# Antibody variants against a PUA domain

The target is the PUA domain of probable tRNA pseudouridine synthase B from Archaeoglobus fulgidus.

Target sequence: LPKIVIKDSAVDAICHGANLSVRGVAYVEKNVKKDSTVAIFTLKNELVAIGRALMDAEDIYRLKKGIAADIQRVMM

Starting antibody Fv, numbered sequentially along each chain: VH: EVQLVQSGAEVKKPGSSVKVSCKASGYTFTNYYMHWVRQAPGQGLEWIGEILPGYGDTNYNQKFKDRATLTVDKSTSTAYMELSSLRSEDTAVYYCARADGPSIRLDAMGIWGQGTLVTVSS VL: DIQMTQSPSSVSASVGDRVTITCKASQGVQNWLAWYQQKPGKSPKLLIYATGNLASGVPSRFSDSGSGTDFTLTISSLQPEDFATYFCQQDDMYPDTFGGGTKVEIK

Here is the predicted structure of the unmutated complex.
Amino acid sequence: LPKIVIKDSAVDAICHGANLSVRGVAYVEKNVKKDSTVAIFTLKNELVAIGRALMDAEDIYRLKKGIAADIQRVMM
Amino acid sequence: EVQLVQSGAEVKKPGSSVKVSCKASGYTFTNYYMHWVRQAPGQGLEWIGEILPGYGDTNYNQKFKDRATLTVDKSTSTAYMELSSLRSEDTAVYYCARADGPSIRLDAMGIWGQGTLVTVSS
Amino acid sequence: DIQMTQSPSSVSASVGDRVTITCKASQGVQNWLAWYQQKPGKSPKLLIYATGNLASGVPSRFSDSGSGTDFTLTISSLQPEDFATYFCQQDDMYPDTFGGGTKVEIK
Repeated sequence: LPKIVIKDSAVDAICHGANLSVRGVAYVEKNVKKDSTVAIFTLKNELVAIGRALMDAEDIYRLKKGIAADIQRVMM
Repeated sequence: EVQLVQSGAEVKKPGSSVKVSCKASGYTFTNYYMHWVRQAPGQGLEWIGEILPGYGDTNYNQKFKDRATLTVDKSTSTAYMELSSLRSEDTAVYYCARADGPSIRLDAMGIWGQGTLVTVSS
Repeated sequence: DIQMTQSPSSVSASVGDRVTITCKASQGVQNWLAWYQQKPGKSPKLLIYATGNLASGVPSRFSDSGSGTDFTLTISSLQPEDFATYFCQQDDMYPDTFGGGTKVEIK
């Protein structure tokens, strides 16, 4: 799956079912496309969740506002 | 009263580093982004980066990514901006500025420190 | 980076005049546009945020409009304390970027 890595500050919220804001993203793989299924990892490379991207990778990287991914299943 | 009080003016030589402090009071320090912005003499404003003190999350202007370091000390409610490898074009007033609302709602800079003049000369 | 272009760079005006300042973004920033006032030797002061939202304590003679790329700040009746430099700023995308400023001077 295409991968999104999140900041430590976002981990607890995602584990409790919150959607991923762009400000919580540390890294995003170039192949992330809007509406694709994505795997969400910590900075320690631990799988946190499976989600649906709501933006392309370029927008996730550049924007300060908005939801990067809708969380479909929490794995932690 | 919400206040941001910055450290005093500094004169630096090229190649050195500077660390500017910004002491916050009158609000919950951990809940608001702190921005750093500079203004060269007679020039406009340039965003350096931001930090969320609760977790230390940072975002940098890529222009400064390799030279700027934003940190906080939560126990003293103080934010720091360190700029390394100084050049003459880094001569500017450096401001800390707090977001006008909590991190999710507003990011416009509603509260500003008084500014710190950093002069870089040989 | 998003370039913010302000015009004019300066304007001479009298007390009571209507003053309009424009700001153009090099790409769309939705409504995430703020305006600041700065007097010589002072820190910037937030006037308006997220287009249309007047900051606390700012007089109602200040207003703005726009969306996307084209924005305006209007001072409906210029007062003596309004002679200053004005900056726009987008915070839609990293890095935050500011306009070059518009100096409002006594005619």

All structures and binding outcomes here are computational estimates, and none has been measured.

## The VL CDR3 loop

Trial 1. The starting design, our first reference, cannot be placed reliably on the target, so its contacts are unknown. What does VL D92->L do?

Prediction: The variant is a better predicted binder and becomes the reference. VL L92 rests against target L63 and K65, and its backbone hydrogen-bonds to that of target K64. Leucine probably suits these hydrocarbon surfaces better than aspartate does.

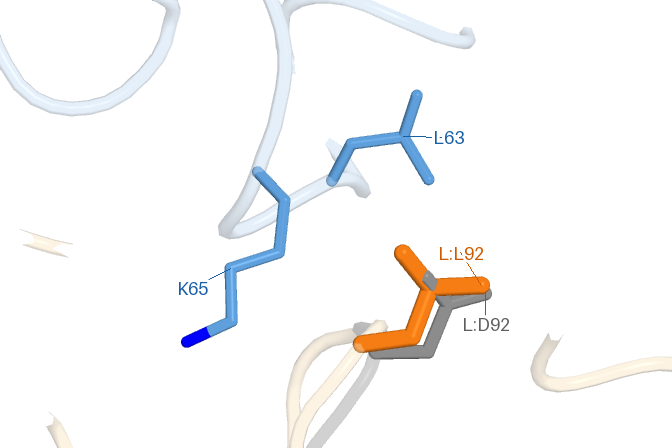
VL D92->L, with the old side chain in gray, the new one in orange, and target L63 and K65 in blue. Each close-up shows one of several predicted models, with close polar atoms joined by dashes; only those that persist from model to model count as bonds in the text.

Trial 2. VL Y94 lies against target L63 and K64 and shares a backbone hydrogen bond with target R62. How does VL Y94->Q fare?

Prediction: It gives a poorer predicted binder, so tyrosine stays. Glutamine keeps the backbone bond and contacts target Y61 and R62, but leaves L63 and K64. VH D107 also loses its salt bridge to target R23. The ring may help seat both chains.

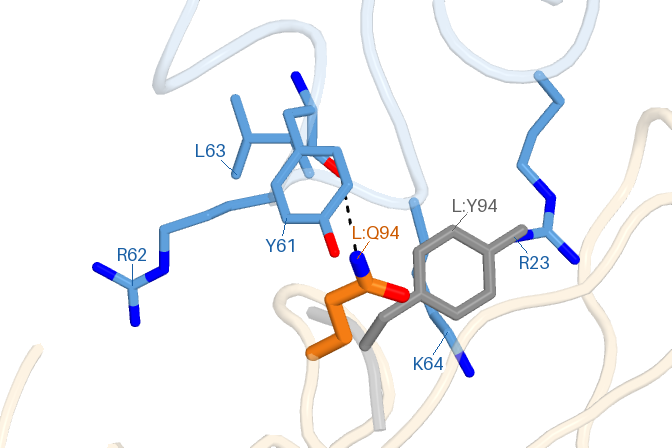
VL Y94->Q with target R23, Y61, R62, L63 and K64.

## VL CDR1 and the surrounding loops

Trial 3. VH P102 has no consistent target contact, while VL W32 leans on target K65. What follows from VH P102->S with VL W32->Y?

Prediction: Predicted binding is about the same, and the reference stands. VH S102 also makes no lasting contact, and VL Y32 still meets target K65, suggesting that either ring can serve.

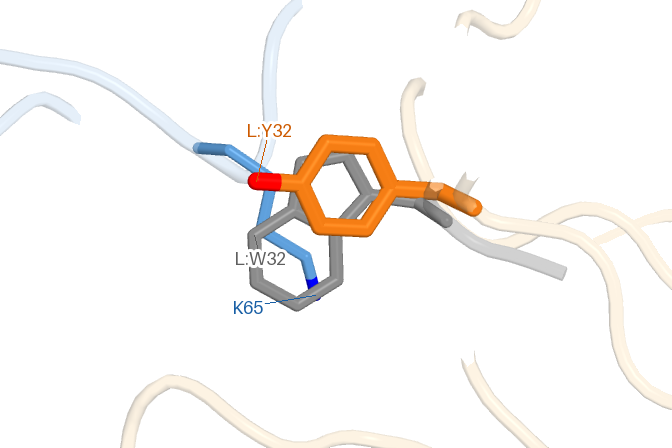
VL W32->Y beside target K65.

Trial 4. VH Y33 packs against target R23, and VL W32 against target K65. What about VH Y33->D with VL W32->D?

Prediction: This is a far poorer predicted binder and is set aside. No reliable bound arrangement emerges. Opposite charge apparently cannot replace aromatic packing at one or both sites.

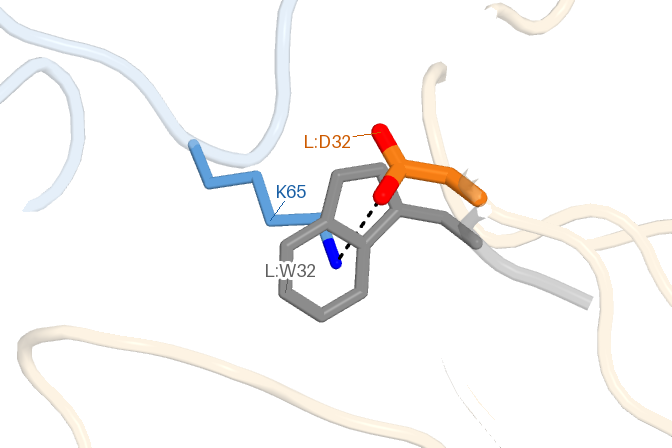
VL W32->D with target K65.

Trial 5. VH L52 grazes target S9, and VL W32 contacts target K65. What happens with VH L52->Y and VL W32->Y?

Prediction: A poorer predicted binder results, and neither mutation is kept. VL Y32 holds its contact, while VH Y52 reaches target K7 and hydrogen-bonds to S9. However, the antibody shifts and VH E50 loses its salt bridge to target R23, perhaps to accommodate the added bulk.

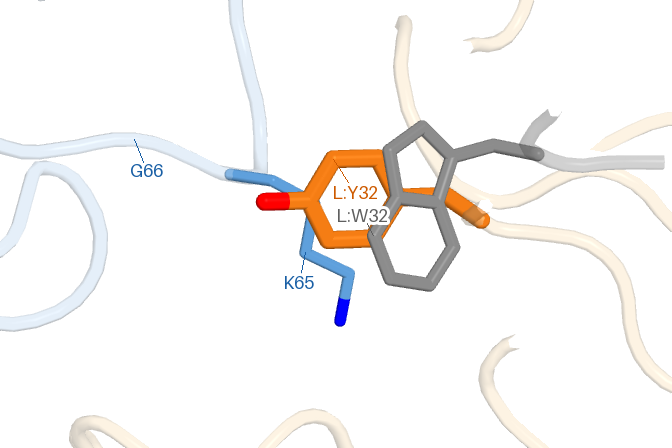
VL W32->Y with target K65 and G66.

Trial 6. VL M93 lies across target R62 and L63, with VL W32 on target K65. How do VL W32->Y and VL M93->S perform?

Prediction: Together they make a poorer predicted binder, leaving the reference unchanged. VL Y32 still meets target K65, but VL S93 reaches only target L63, which VL Y94 no longer touches. Serine may be too short to fill this patch, though its effect is not isolated.

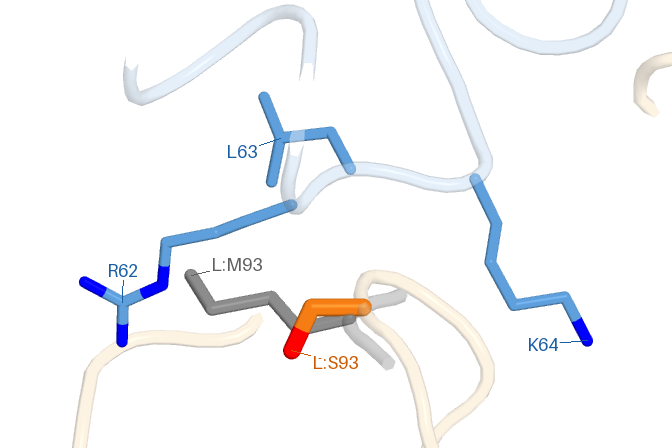
VL M93->S with target R62, L63 and K64.

## Both CDR3 loops and their neighbors

Trial 7. VH I104 rests on target R23, and VL W32 on target K65. What comes of VH I104->D with VL W32->Y?

Prediction: The pair yields a far better predicted binder, which becomes the reference. VH D104 packs against target K65, bonds to it through its own backbone, and hydrogen-bonds to the backbone of target G66. VH D107 joins VL Y32 in packing around that lysine. Since VL W32->Y brought no evident gain in earlier pairs, the aspartate is the likelier cause, but this trial cannot separate them.

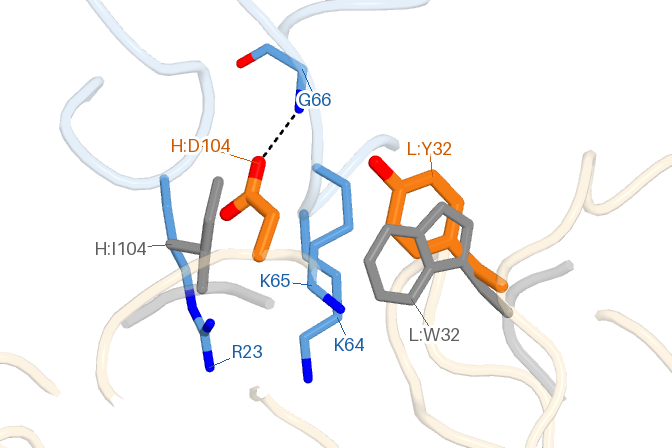
VH I104->D and VL W32->Y with target R23, K64, K65 and G66.

Trial 8. VH Y33 contacts target R23, whereas VH L106 has no regular target partner. What do VH Y33->W and VH L106->Y do?

Prediction: The result is a poorer predicted binder and is dropped. VH W33 stays on target R23, and VH Y106 finds no stable contact. VH D104 trades target K65 and G66 for a salt bridge with R23, which may be an unfavorable exchange.

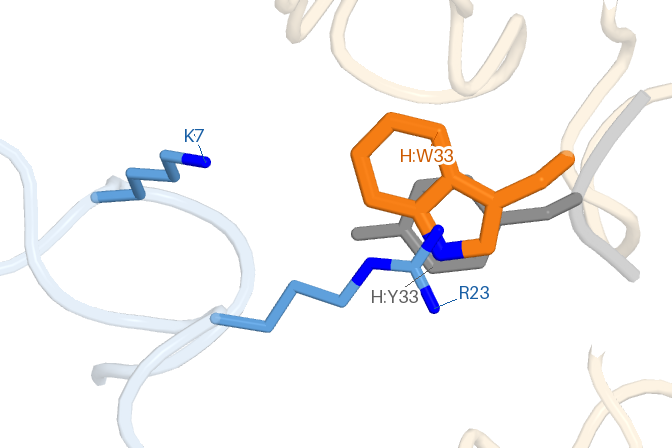
VH Y33->W with target K7 and R23.

Trial 9. VH E50 forms salt bridges with target R23 and K64, and VH D104 holds target K65 and G66. How does VH E50->Y with VH D104->E compare?

Prediction: It is a poorer predicted binder, so the reference holds. VH E104 preserves the aspartate's contacts, but VH Y50 merely brushes target K64, and VH D107 releases target K65. The missing salt bridges are a plausible cause, though either mutation could contribute.

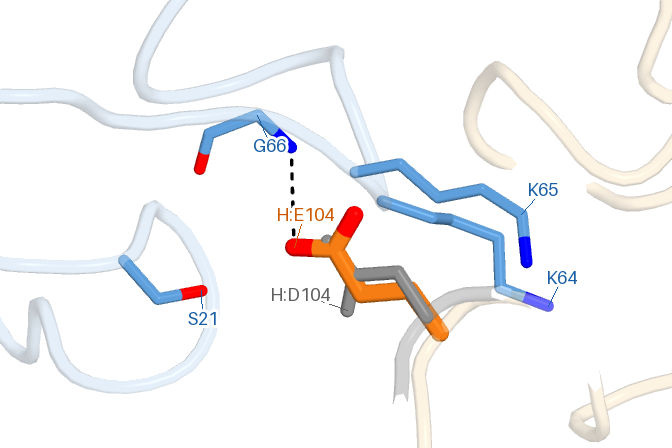
VH D104->E with target S21, K64, K65 and G66.

Trial 10. VL L92 touches target L63 and K65 and pairs with the backbone of K64. What is the effect of VL L92->Y?

Prediction: The variant is a comparable predicted binder, and leucine stays. Tyrosine makes the same contacts, so there seems to be room for a ring. Elsewhere, VH D104 loses its hydrogen bonds while VH Y33 bonds to target K7.

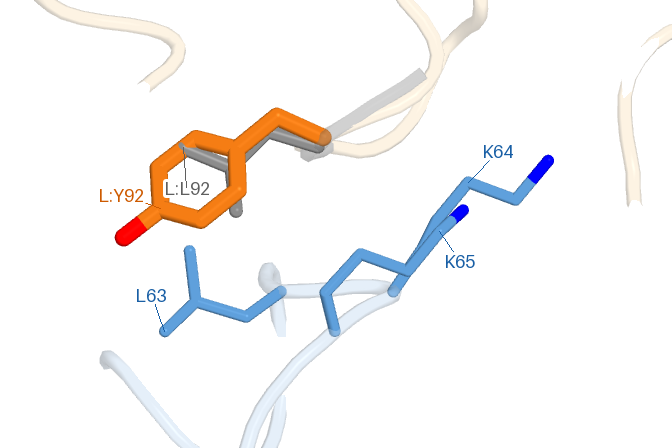
VL L92->Y with target L63, K64 and K65.

Trial 11. VH P102 lacks a stable target contact, and VL L92 lies along target L63 to K65. What about VH P102->Y with VL L92->F?

Prediction: This pair makes a poorer predicted binder and is not retained. VL F92 keeps leucine's contacts, and VH Y102 gains none that last. VH D104 moves from target K65 and G66 to R23, as in trial 8, which may explain the decline.

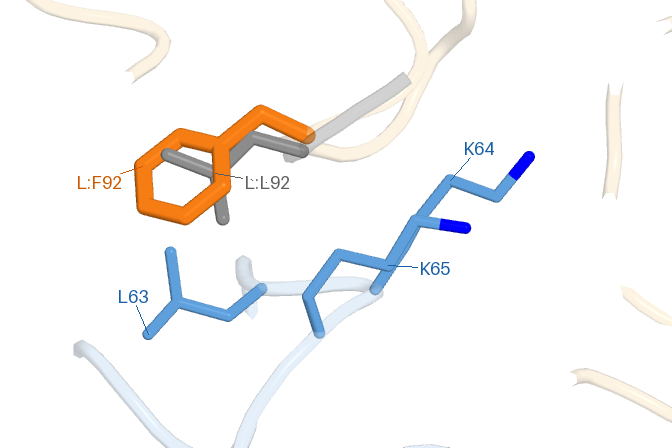
VL L92->F with target L63, K64 and K65.

Trial 12. VH D104 hydrogen-bonds to target K65 and G66. How does VH D104->V fare?

Prediction: Valine gives a far poorer predicted binder, so aspartate remains. VH V104 only bonds to target R23 through its own backbone, and VH D107 loses its packing and salt bridge with target K65. This single mutation shows that the position matters, probably because valine's side chain cannot accept a hydrogen bond or complement the nearby positive charge.

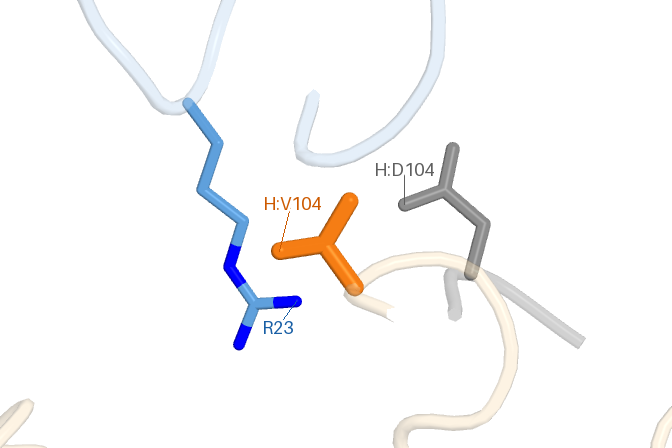
VH D104->V near target R23, with the old binder overlaid on the new pose.

Trial 13. VH N59 skims target K7, while VL L92 packs against target L63 and K65. What follows from VH N59->W with VL L92->E?

Prediction: A far poorer predicted binder emerges and is discarded. VH W59 scarcely reaches target Y61. VL E92 keeps its backbone bond and its contact with target L63, but both it and VH D104 come away from target K65. Together with trial 1, this suggests that acids suit VL position 92 badly, although the tryptophan may share the blame.

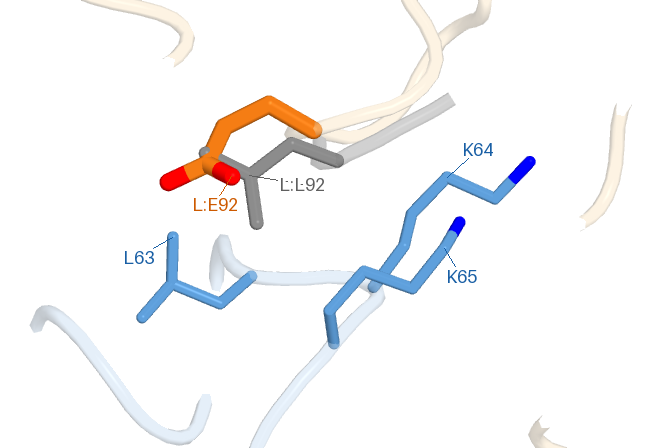
VL L92->E with target L63, K64 and K65.

## The VH loops and the base of VL CDR3

Trial 14. VH Y33 sits against target R23, and VH D100 has no persistent target contact. What happens with VH Y33->W and VH D100->I?

Prediction: This is a slightly better predicted binder, and both mutations enter the reference. VH W33 sits against the same arginine, and VH I100 likewise lacks a persistent partner. The contacts do not explain the small gain.

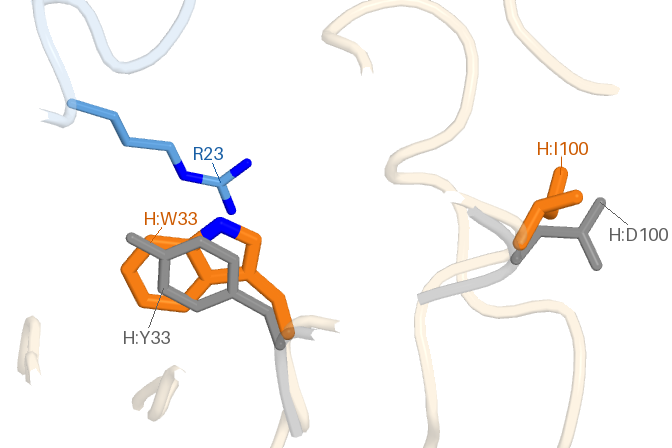
VH Y33->W and VH D100->I with target R23.

Trial 15. VH D104 engages target K65 and G66, while VL D91 forms a hydrogen bond and a salt bridge with that lysine. What do VH D104->S and VL D91->W do?

Prediction: They produce a far poorer predicted binder and are not kept. VH S104 makes only glancing contacts, and VL W91 packs against target K64. Target K65 loses its salt bridge with VH D107 and lies near the positive VH R105. Removing both acids probably undoes the lysine's negatively charged pocket.

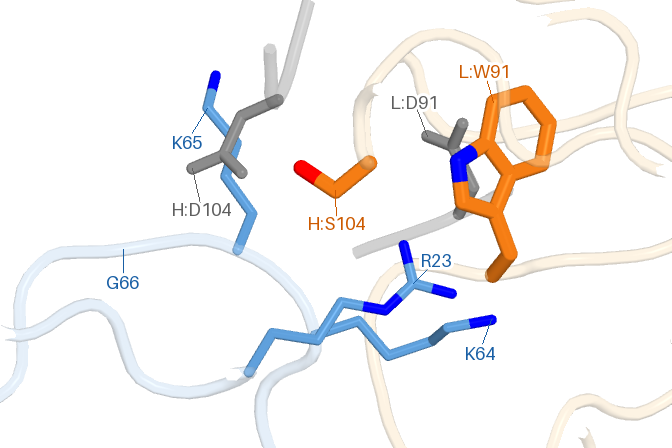
VH D104->S and VL D91->W with target R23, K64, K65 and G66.

Trial 16. VH W33 leans on target R23, while VH D57 touches target K7 and hydrogen-bonds to S9. How does VH W33->Y with VH D57->N compare?

Prediction: Predicted binding changes little, and the reference stays. Both new residues preserve those contacts, although others lapse, including the salt bridge from VL D91 to target K65. Hydrogen bonding may matter more than charge at VH position 57.

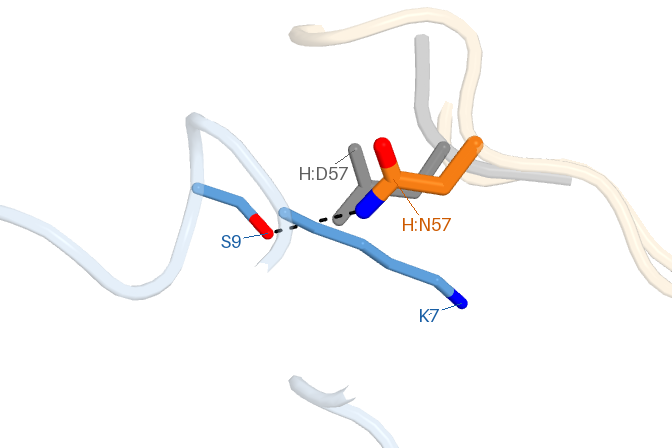
VH D57->N with target K7 and S9.

## The whole interface

The best design comes from trial 14 and carries VH Y33->W, D100->I and I104->D, plus VL W32->Y and D92->L. It is a far better predicted binder than the start, with an interface modelled at moderate confidence.

Its sequence: VH: EVQLVQSGAEVKKPGSSVKVSCKASGYTFTNYWMHWVRQAPGQGLEWIGEILPGYGDTNYNQKFKDRATLTVDKSTSTAYMELSSLRSEDTAVYYCARAIGPSDRLDAMGIWGQGTLVTVSS VL: DIQMTQSPSSVSASVGDRVTITCKASQGVQNYLAWYQQKPGKSPKLLIYATGNLASGVPSRFSDSGSGTDFTLTISSLQPEDFATYFCQQDLMYPDTFGGGTKVEIK

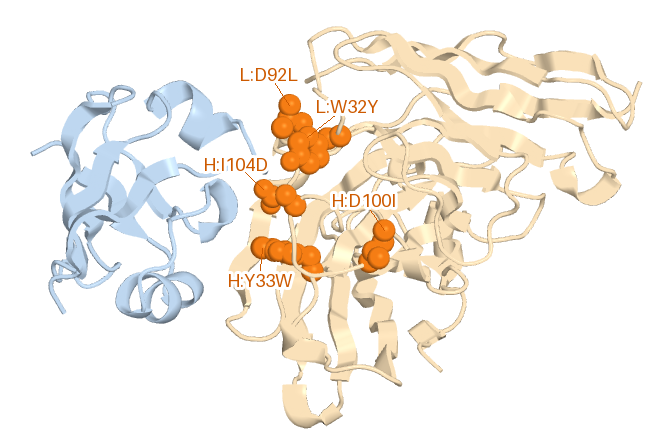
The final complex, with the target in pale blue, the binder in pale orange, and side chains that differ from the start as orange spheres.

The predictions favor a binder that surrounds target R23, K64 and K65 with acids and aromatic rings. VH E50, VH D107, VL D91 and VL D96 supply salt bridges, while aspartate at VH 104 holds target K65 and the backbone of G66. Tyrosine or tryptophan suits VH 33 and VL 32.

Along target R62 to K65, they favor leucine or tyrosine at VL 92, methionine at VL 93 and tyrosine at VL 94. Near target K7 to S9, VH Y55 provides packing, and VH 57 appears to accept aspartate or asparagine.

They disfavor valine at VH 104 and glutamine at VL 94. Paired mutations also caution against extra bulk at VH 52 and against removing the acids that face the basic patch. Yet that patch does not reward acids everywhere: predicted binding is better with uncharged packing side chains at VL 92 and at the VH 33 and VL 32 pair.